# Substitutions in a nanobody directed at ribosomal protein L7Ae

The target was ribosomal protein L7Ae/L30e/S12e/Gadd45 from Caldicellulosiruptor.

Target sequence: MSSSDIEALKTSQKTVGARQTAQAIQKGKAKVVFVAKDSDEWVVRDIIDMCKQKGIKLVFVDSKKELGKICGISVAASSAAIIE

Starting nanobody, numbered sequentially along the chain: EVQLVESGGGLVQPGGSLTLSCAASGFIFSIFPVAWYRQAPGKKRELVAGIRSNGDTRYMDSVKGRFTISRDNAKNSVYLQMNSLRAEDTAVYYCATPDGDGGKGGGLSDLLWGQGTLVTVSS

Modelled complex:
Amino acid sequence: MSSSDIEALKTSQKTVGARQTAQAIQKGKAKVVFVAKDSDEWVVRDIIDMCKQKGIKLVFVDSKKELGKICGISVAASSAAIIE
Amino acid sequence: EVQLVESGGGLVQPGGSLTLSCAASGFIFSIFPVAWYRQAPGKKRELVAGIRSNGDTRYMDSVKGRFTISRDNAKNSVYLQMNSLRAEDTAVYYCATPDGDGGKGGGLSDLLWGQGTLVTVSS
């Protein structure tokens, strides 16, 4: 399940980071949202809640470091989204 | 550019009141949680009160009944009404919101912080 979504994240148009990801969800542009399991709840809680409310697929990744690597950036990321 | 600016700090007597303000700019304020943290000398920064995008509030136990957090999305602002102040409330107060850059801002644990406002409760 998450393996194919992770591969898609590597090559798709995306947001990286909590602010951009939340804005994409609000604008209806997020197709799949990724959240790192080791993120502070305060950082990602509204993102998770919005995904549940809007029926957007959530994928959890083991760590912020791993999610940053998947997104092709040199820093950790708490969340990301594939966008249209 | 995303910014948080705190104001309203000052010197106040025990039992007194202050209202702190946090003005936000550069992002869609209405969809983000905002929280107030405080840091007393020699102590770790601690969560004081938080308000979610849906309006839900949360308070640390020692401030319940004395502090009220609120938000005004039209003014991109969050307020902390502090009543019945005590000496142990003395601290630098910070507002915070999630960092939008995936942790590459250099903020603590993916939070964007303001610069802080000092509250001193002393006779």

No experiment supports the structures or binding outcomes described here; all are computed predictions.

## Round 1: Phe32Trp

Phe32 in the binder's CDR1 loop was replaced with tryptophan. Its contacts were unknown because the starting design could not be placed reliably on the target. The variant underperformed the starting design in predicted binding and was discarded. Its placement was also uncertain, leaving no structural explanation.

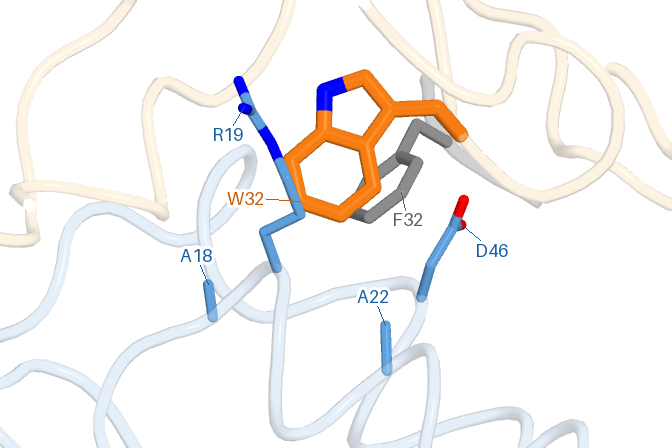
Phe32Trp, with the old side chain in gray, the new one in orange, and target Ala18, Arg19, Ala22 and Asp46 in blue. In every panel, a dashed line is a polar contact in that particular model; some don't hold up in repeat predictions, and the text doesn't count them.

## Round 2: Pro33Val and Ser109Arg

Neither Pro33 in CDR1 nor Ser109 in CDR3 had assignable contacts. Under Pro33Val and Ser109Arg, predicted affinity moved downward, and the starting design remained the parent sequence. Without a dependable complex, the loss could not be traced to either substitution.

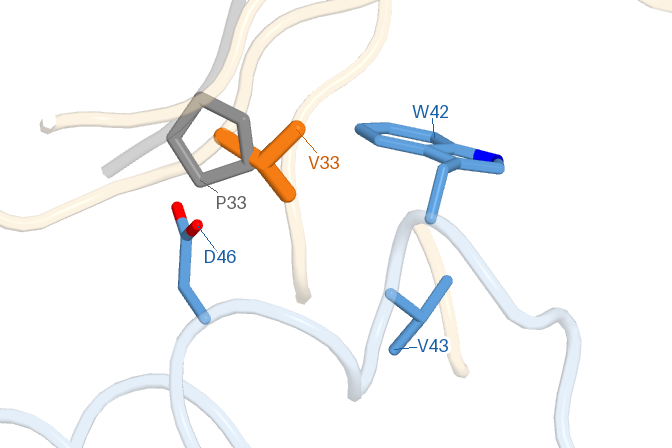
Pro33Val with target Trp42, Val43 and Asp46.

## Round 3: Ile28Thr and Leu108Gly

Two hydrophobic residues with unknown contacts, Ile28 in CDR1 and Leu108 in CDR3, became threonine and glycine. The variant's computed affinity was higher, and both substitutions were carried forward.

A defined binding pose emerged, in which Thr28 made no consistent contact and Gly108 grazed target Val75 and Ala76. Removing the leucine side chain may have let CDR3 settle against the target, although the two effects were not separated.

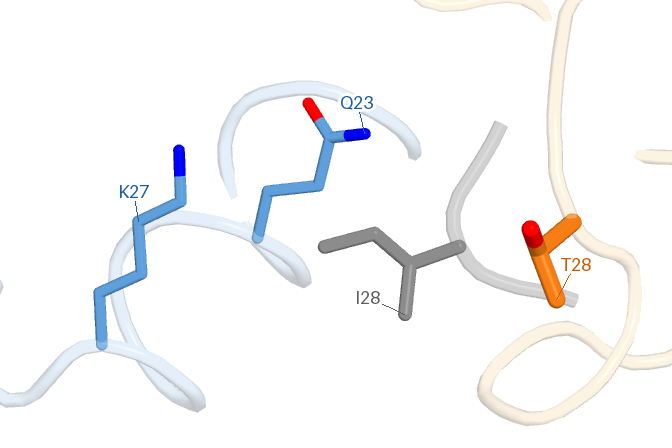
Ile28Thr with target Gln23 and Lys27.

## Round 4: Asp99Asn and Gly105Leu

In CDR3, Asp99 formed a salt bridge with target Arg19, while Gly105 had no regular partner. In the model, Asp99Asn and Gly105Leu appeared to leave binding no better or worse, and neither was kept.

Both new residues only brushed target Arg19, and binder Arg52 gained packing against target Asp46. The salt bridge was perhaps dispensable, or its loss was offset.

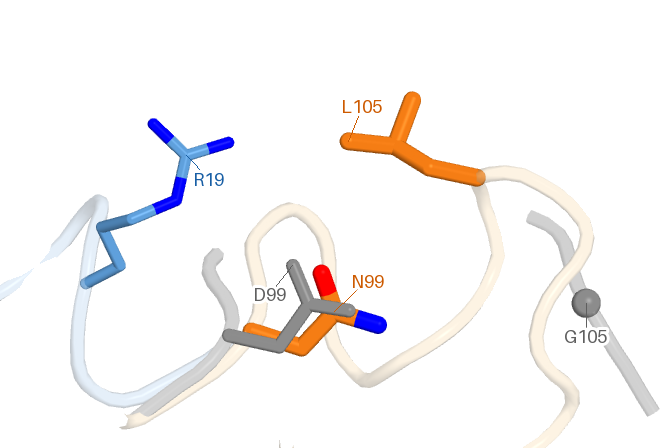
Asp99Asn and Gly105Leu with target Arg19.

## Round 5: Thr97Trp and Leu111Ile

CDR3 residue Thr97 lightly touched target Trp42, and Leu111 packed against the same tryptophan. Introduced into the parent sequence, Thr97Trp and Leu111Ile greatly loosened predicted binding and were rejected.

No reliable pose remained. A bulky indole at position 97 may have crowded target Trp42, or the β-branched isoleucine may have fitted its ring poorly.

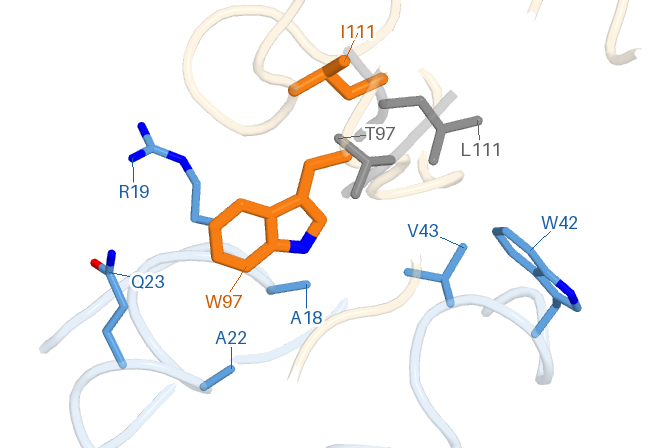
Thr97Trp and Leu111Ile with target residues including Arg19, Trp42 and Val43.

## Round 6: Gly102Leu and Asp110Asn

In CDR3, Gly102 skimmed target Val16, Gly17, Ile73 and Val75, and Asp110 skimmed target Val43 and Ser78. The binder carrying Gly102Leu and Asp110Asn roughly matched the parent sequence in predicted binding and was not adopted.

Leu102 rested against target Val16 and Ile73, while Asn110 had no lasting contact. Binder Leu47 and Arg52 gained packing with target Trp42 and Asp46, but binder Ile31 and Pro98 lost it with target Ala22 and Val43. These changes may have cancelled out.

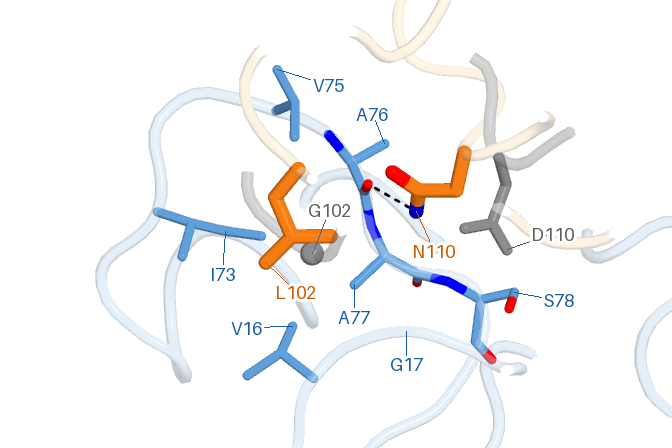
Gly102Leu and Asp110Asn with target residues including Val16, Ile73, Val75 and Ser78.

## Round 7: Gly103Ser

Gly103 in CDR3 made marginal contact with target Val75. Under Gly103Ser, predicted affinity hardly moved, and the parent sequence was retained. The serine found no consistent partner, suggesting that its hydroxyl added little.

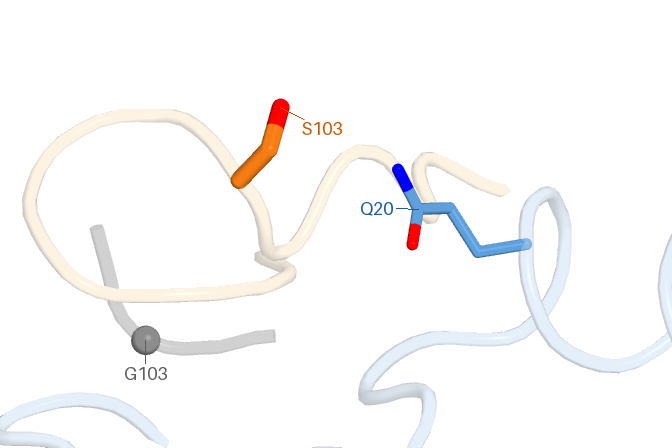
Gly103Ser with target Gln20, the previous binder superimposed on the new pose.

## Round 8: Arg52Asn and Pro98Gln

Arg52 in CDR2 formed salt bridges with target Asp46 and Asp49 and lay against the like-charged target Arg45. Pro98 in CDR3 packed against target Ala18, Trp42 and Val43. With Arg52Asn and Pro98Gln, computed affinity was lower than that of the parent sequence, and the pair was dropped.

The complex became poorly defined. Losing either the charge pairing or the proline's nonpolar fit could have been responsible.

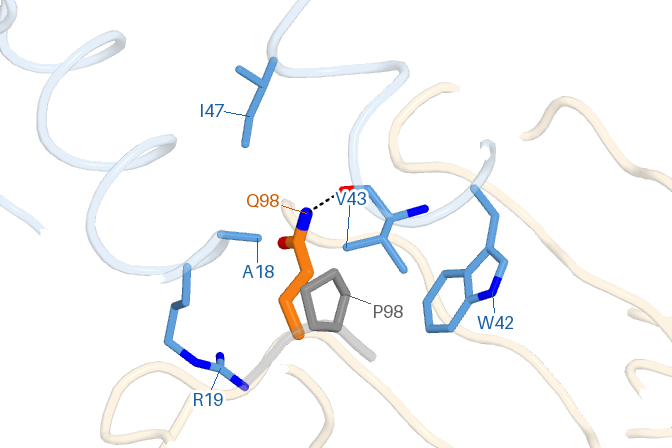
Pro98Gln with target residues including Ala18, Trp42 and Val43.

## Round 9: Phe32Ile and Asp99Asn

Binder Phe32 lay against target Arg19, Ala22 and Gln23, and binder Asp99 paired with the same arginine. Phe32Ile and Asp99Asn left modelled binding about the same and were not retained.

Ile32 packed only against target Arg19, Asn99 grazed target Gly17, Ala18 and Arg19, and binder Arg52 again gained packing with target Asp46. Neither the aromatic ring nor the salt bridge seemed essential.

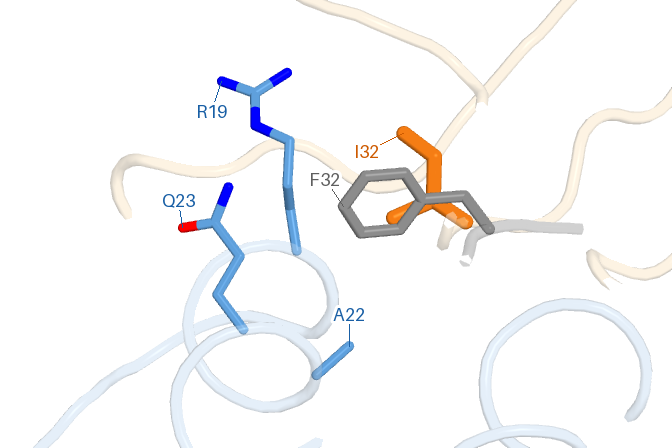
Phe32Ile with target Arg19, Ala22 and Gln23.

## Round 10: Ala35Pro and Arg52Gln

Ala35 in CDR1 sat against target Trp42, while binder Arg52 bridged target Asp46 and Asp49. Together, Ala35Pro and Arg52Gln loosened predicted binding and were discarded.

The variant could not be positioned with confidence. A second decline on replacing Arg52 suggested that its charge mattered, although proline could also have distorted the strand at position 35.

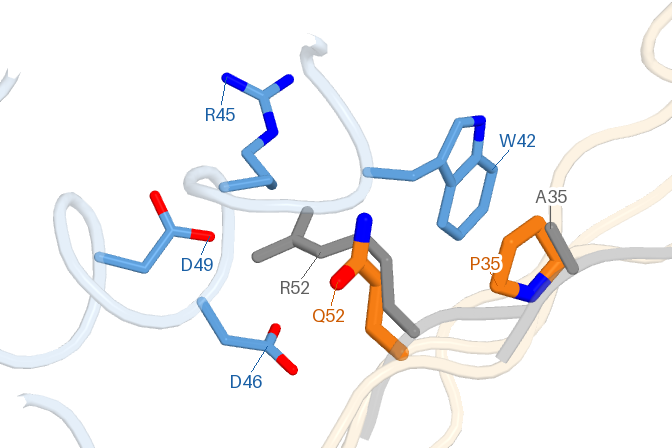
Ala35Pro and Arg52Gln with target Trp42, Arg45, Asp46 and Asp49.

## Round 11: Pro33Asn and Ser53Tyr

Binder Pro33 packed against target Trp42, and Ser53 in CDR2 hydrogen-bonded to target Asp46 through both backbone and side chain. The binder carrying Pro33Asn and Ser53Tyr fell far short of the parent sequence in predicted binding and was rejected.

Its contacts could not be assigned. Tyrosine was possibly too large to reproduce the serine's hydrogen bonds, or asparagine too polar for the tryptophan ring.

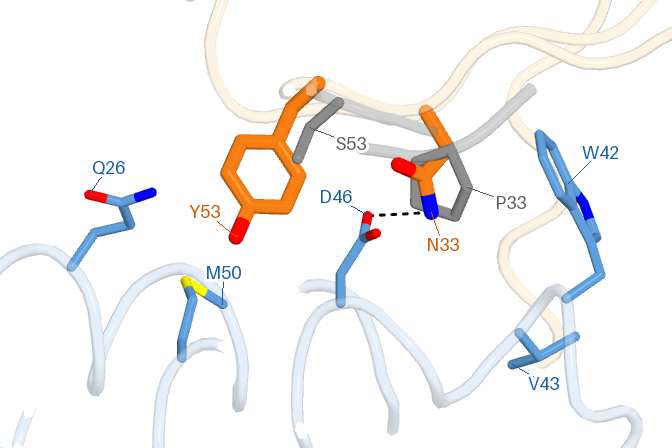
Pro33Asn and Ser53Tyr with target residues including Trp42, Asp46 and Met50.

## Round 12: Pro98Phe and Gly100Pro

In CDR3, Pro98 contacted target Ala18, Trp42 and Val43, and Gly100 brushed target Val16, Arg19 and Gln20. Under Pro98Phe and Gly100Pro, predicted affinity dropped sharply, and the parent sequence stood.

No trustworthy pose was obtained. Phenylalanine may have overfilled the site, or proline may have blocked a backbone conformation available to Gly100.

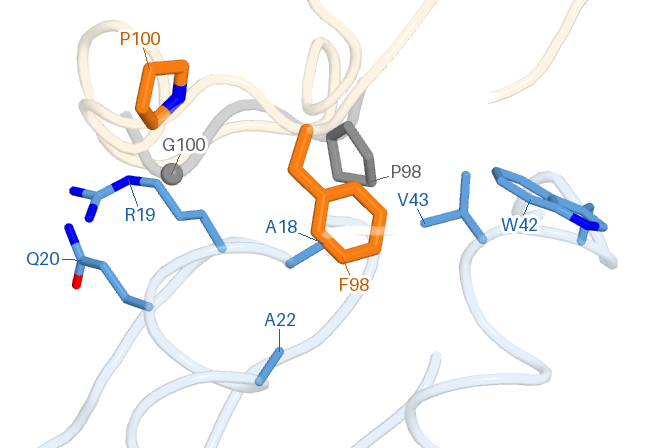
Pro98Phe and Gly100Pro with target residues including Ala18, Arg19, Trp42 and Val43.

## Round 13: Phe32Leu and Gly102Pro

Binder Phe32 covered target Arg19, Ala22 and Gln23, while binder Gly102 only skimmed the patch around target Val16 and Ile73. With Phe32Leu and Gly102Pro, computed affinity was higher, and this variant became the parent sequence.

Leu32 still packed against target Arg19, Pro102 settled onto target Val16, Gly17 and Ile73, and binder Pro33 gained target Val43. Leucine at position 102 had reached the same patch without net benefit in round 6, so proline may have helped by also stiffening the loop. Leu32 could equally have contributed.

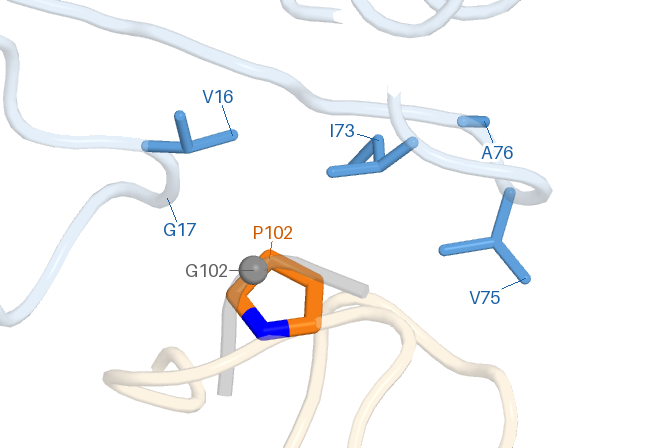
Gly102Pro with target residues including Val16, Gly17 and Ile73.

## Round 14: Ile31Val and Ser109Asp

Ile31 in CDR1 packed against target Ala22, Gln23 and Gln26, whereas binder Ser109 had no stable contact. In the model, Ile31Val and Ser109Asp left the nanobody far better at binding, and both were kept.

The pose shifted. Asp109 nestled against target Ser39, Asp40, Val43 and Lys64, forming a salt bridge with the lysine and a hydrogen bond to the Asp40 backbone. Val31 met target Ala22, Gln26 and Met50. Binder Thr28 gained a backbone hydrogen bond to target Gln23 and packing with Gln26, while binder Tyr37 lost its hold on target Trp42. The anchored carboxylate was a plausible source of the gain, but was not tested alone.

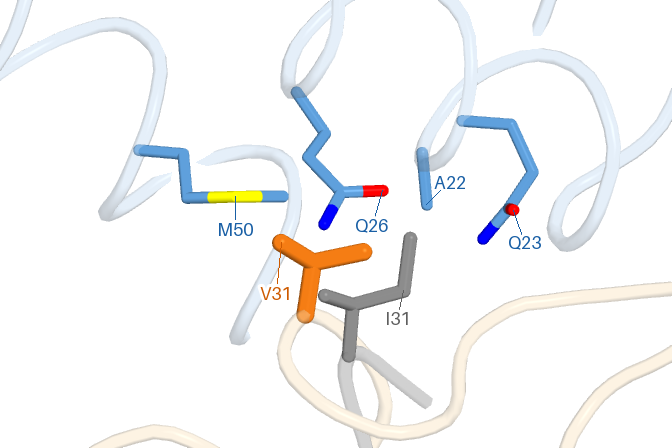
Ile31Val with target Ala22, Gln23, Gln26 and Met50.

## Round 15: Val31Trp and Gly105Ala

Binder Val31 sat among target Ala22, Gln26 and Met50, and binder Gly105 grazed target Val75. Built into the parent sequence, Val31Trp and Gly105Ala greatly weakened predicted binding and were dropped.

Ala105 kept the light contact, but Trp31 found no steady partner. Binder Thr28 lost target Gln23 and Gln26, and binder Leu32 lost target Ala22. Tryptophan probably did not fit and displaced CDR1, a cost apparently not repaid by a new salt bridge between binder Arg58 and target Glu41.

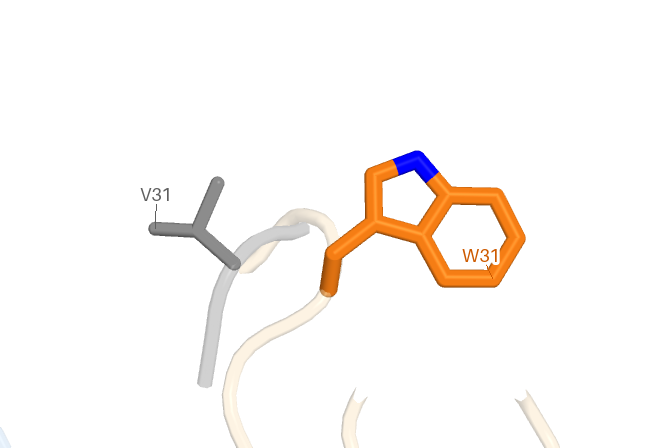
Val31Trp, with the previous binder superimposed on the new pose.

## Round 16: Pro33Ala and Asp109Ser

Binder Pro33 lay against target Trp42 and Asp46, while binder Asp109 engaged target Lys64 and the Asp40 backbone. The binder carrying Pro33Ala and Asp109Ser underperformed the parent sequence by a wide predicted margin and was rejected.

Ala33 still packed against target Trp42 and formed a backbone hydrogen bond to Asp46, but Ser109 made no lasting contact. Binder Thr28 disengaged, and binder Tyr37 returned to target Trp42. This partial reversal of round 14 pointed to Asp109, without excluding a role for Pro33.

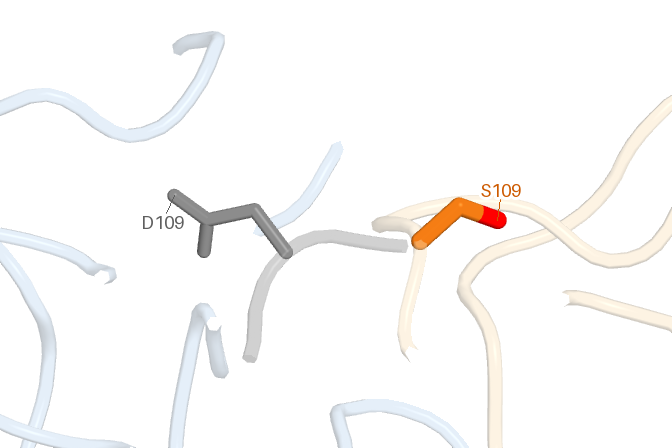
Asp109Ser, with the previous binder overlaid on the new pose.

## Round 17: Arg58Gln and Pro98Asn

Arg58 in CDR2 had no regular partner, and binder Pro98 packed against target Trp42 and Val43. Under Arg58Gln and Pro98Asn, predicted affinity moved downward, and neither was kept.

In a shifted pose, Gln58 brushed target Glu41 and Trp42. Asn98 packed against target Ala18 and Val43 and hydrogen-bonded to the valine's backbone. Binder Tyr37 gained hydrogen bonds to target Asp40 and Trp42, but binder Val2 and Phe27 lost target Arg19. The new polar contacts seemingly did not compensate for the lost packing.

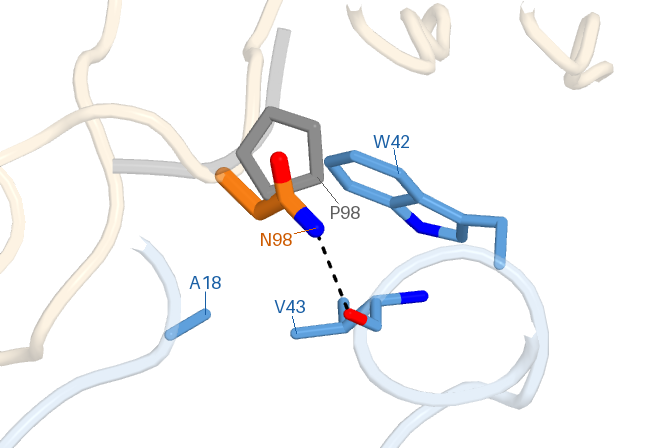
Pro98Asn with target Ala18, Trp42 and Val43.

## Round 18: Phe29Leu

Phe29 in CDR1 made no persistent contact with the target. The Phe29Leu variant's computed affinity was higher than that of the parent sequence, and the substitution was retained.

Leu29 likewise had no partner, and binder Thr28 lost packing with target Gln26, so the contacts did not explain the gain.

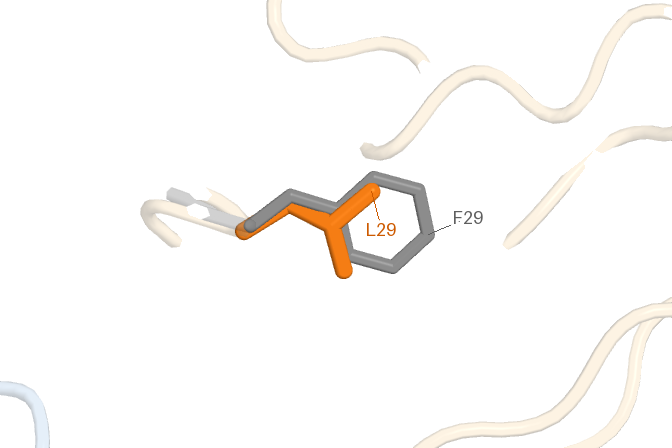
Phe29Leu, with no target residue near enough to be drawn.

## The resulting design

The best design combined Ile28Thr, Phe29Leu, Ile31Val, Phe32Leu, Gly102Pro, Leu108Gly and Ser109Asp. It had a confidently modelled interface and was predicted to bind far better than the starting nanobody.

Final sequence: EVQLVESGGGLVQPGGSLTLSCAASGFTLSVLPVAWYRQAPGKKRELVAGIRSNGDTRYMDSVKGRFTISRDNAKNSVYLQMNSLRAEDTAVYYCATPDGDPGKGGGGDDLLWGQGTLVTVSS

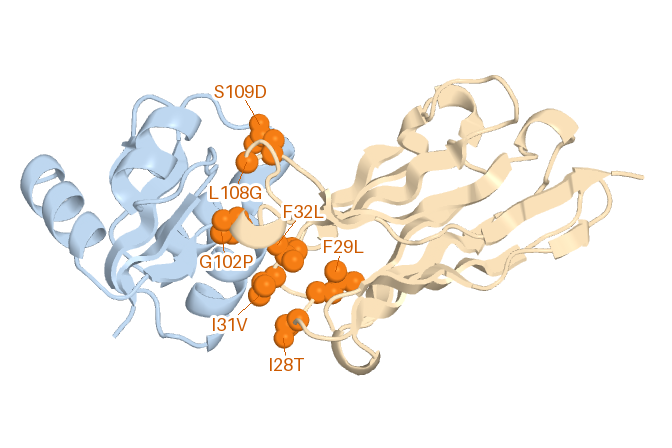
The final complex, with the target in pale blue, the binder in pale orange and the substituted side chains as orange spheres.

## What the predictions favored

The predictions favored compact nonpolar side chains. Binder Pro33, Ala35, Pro98 and Leu111 surrounded target Trp42, binder Val31 and Leu32 lined the target helix bearing Ala22, and binder Pro102 covered target Val16 and Ile73.

They also favored matched polar groups: aspartate at binder position 109 for target Lys64, arginine at 52 for target Asp46 and Asp49, and a small hydrogen-bond donor at 53 for target Asp46. Glycine at binder position 108 offered a backbone hydrogen bond to target Ser78, whereas the charge at 99 appeared negotiable.

Variants with larger aromatic residues at binder positions 31, 32, 53, 97 or 98 fared worse, as did all that replaced Pro33, Arg52, Pro98 or Asp109. Most of these substitutions came in pairs, so the individual preferences remain inferences.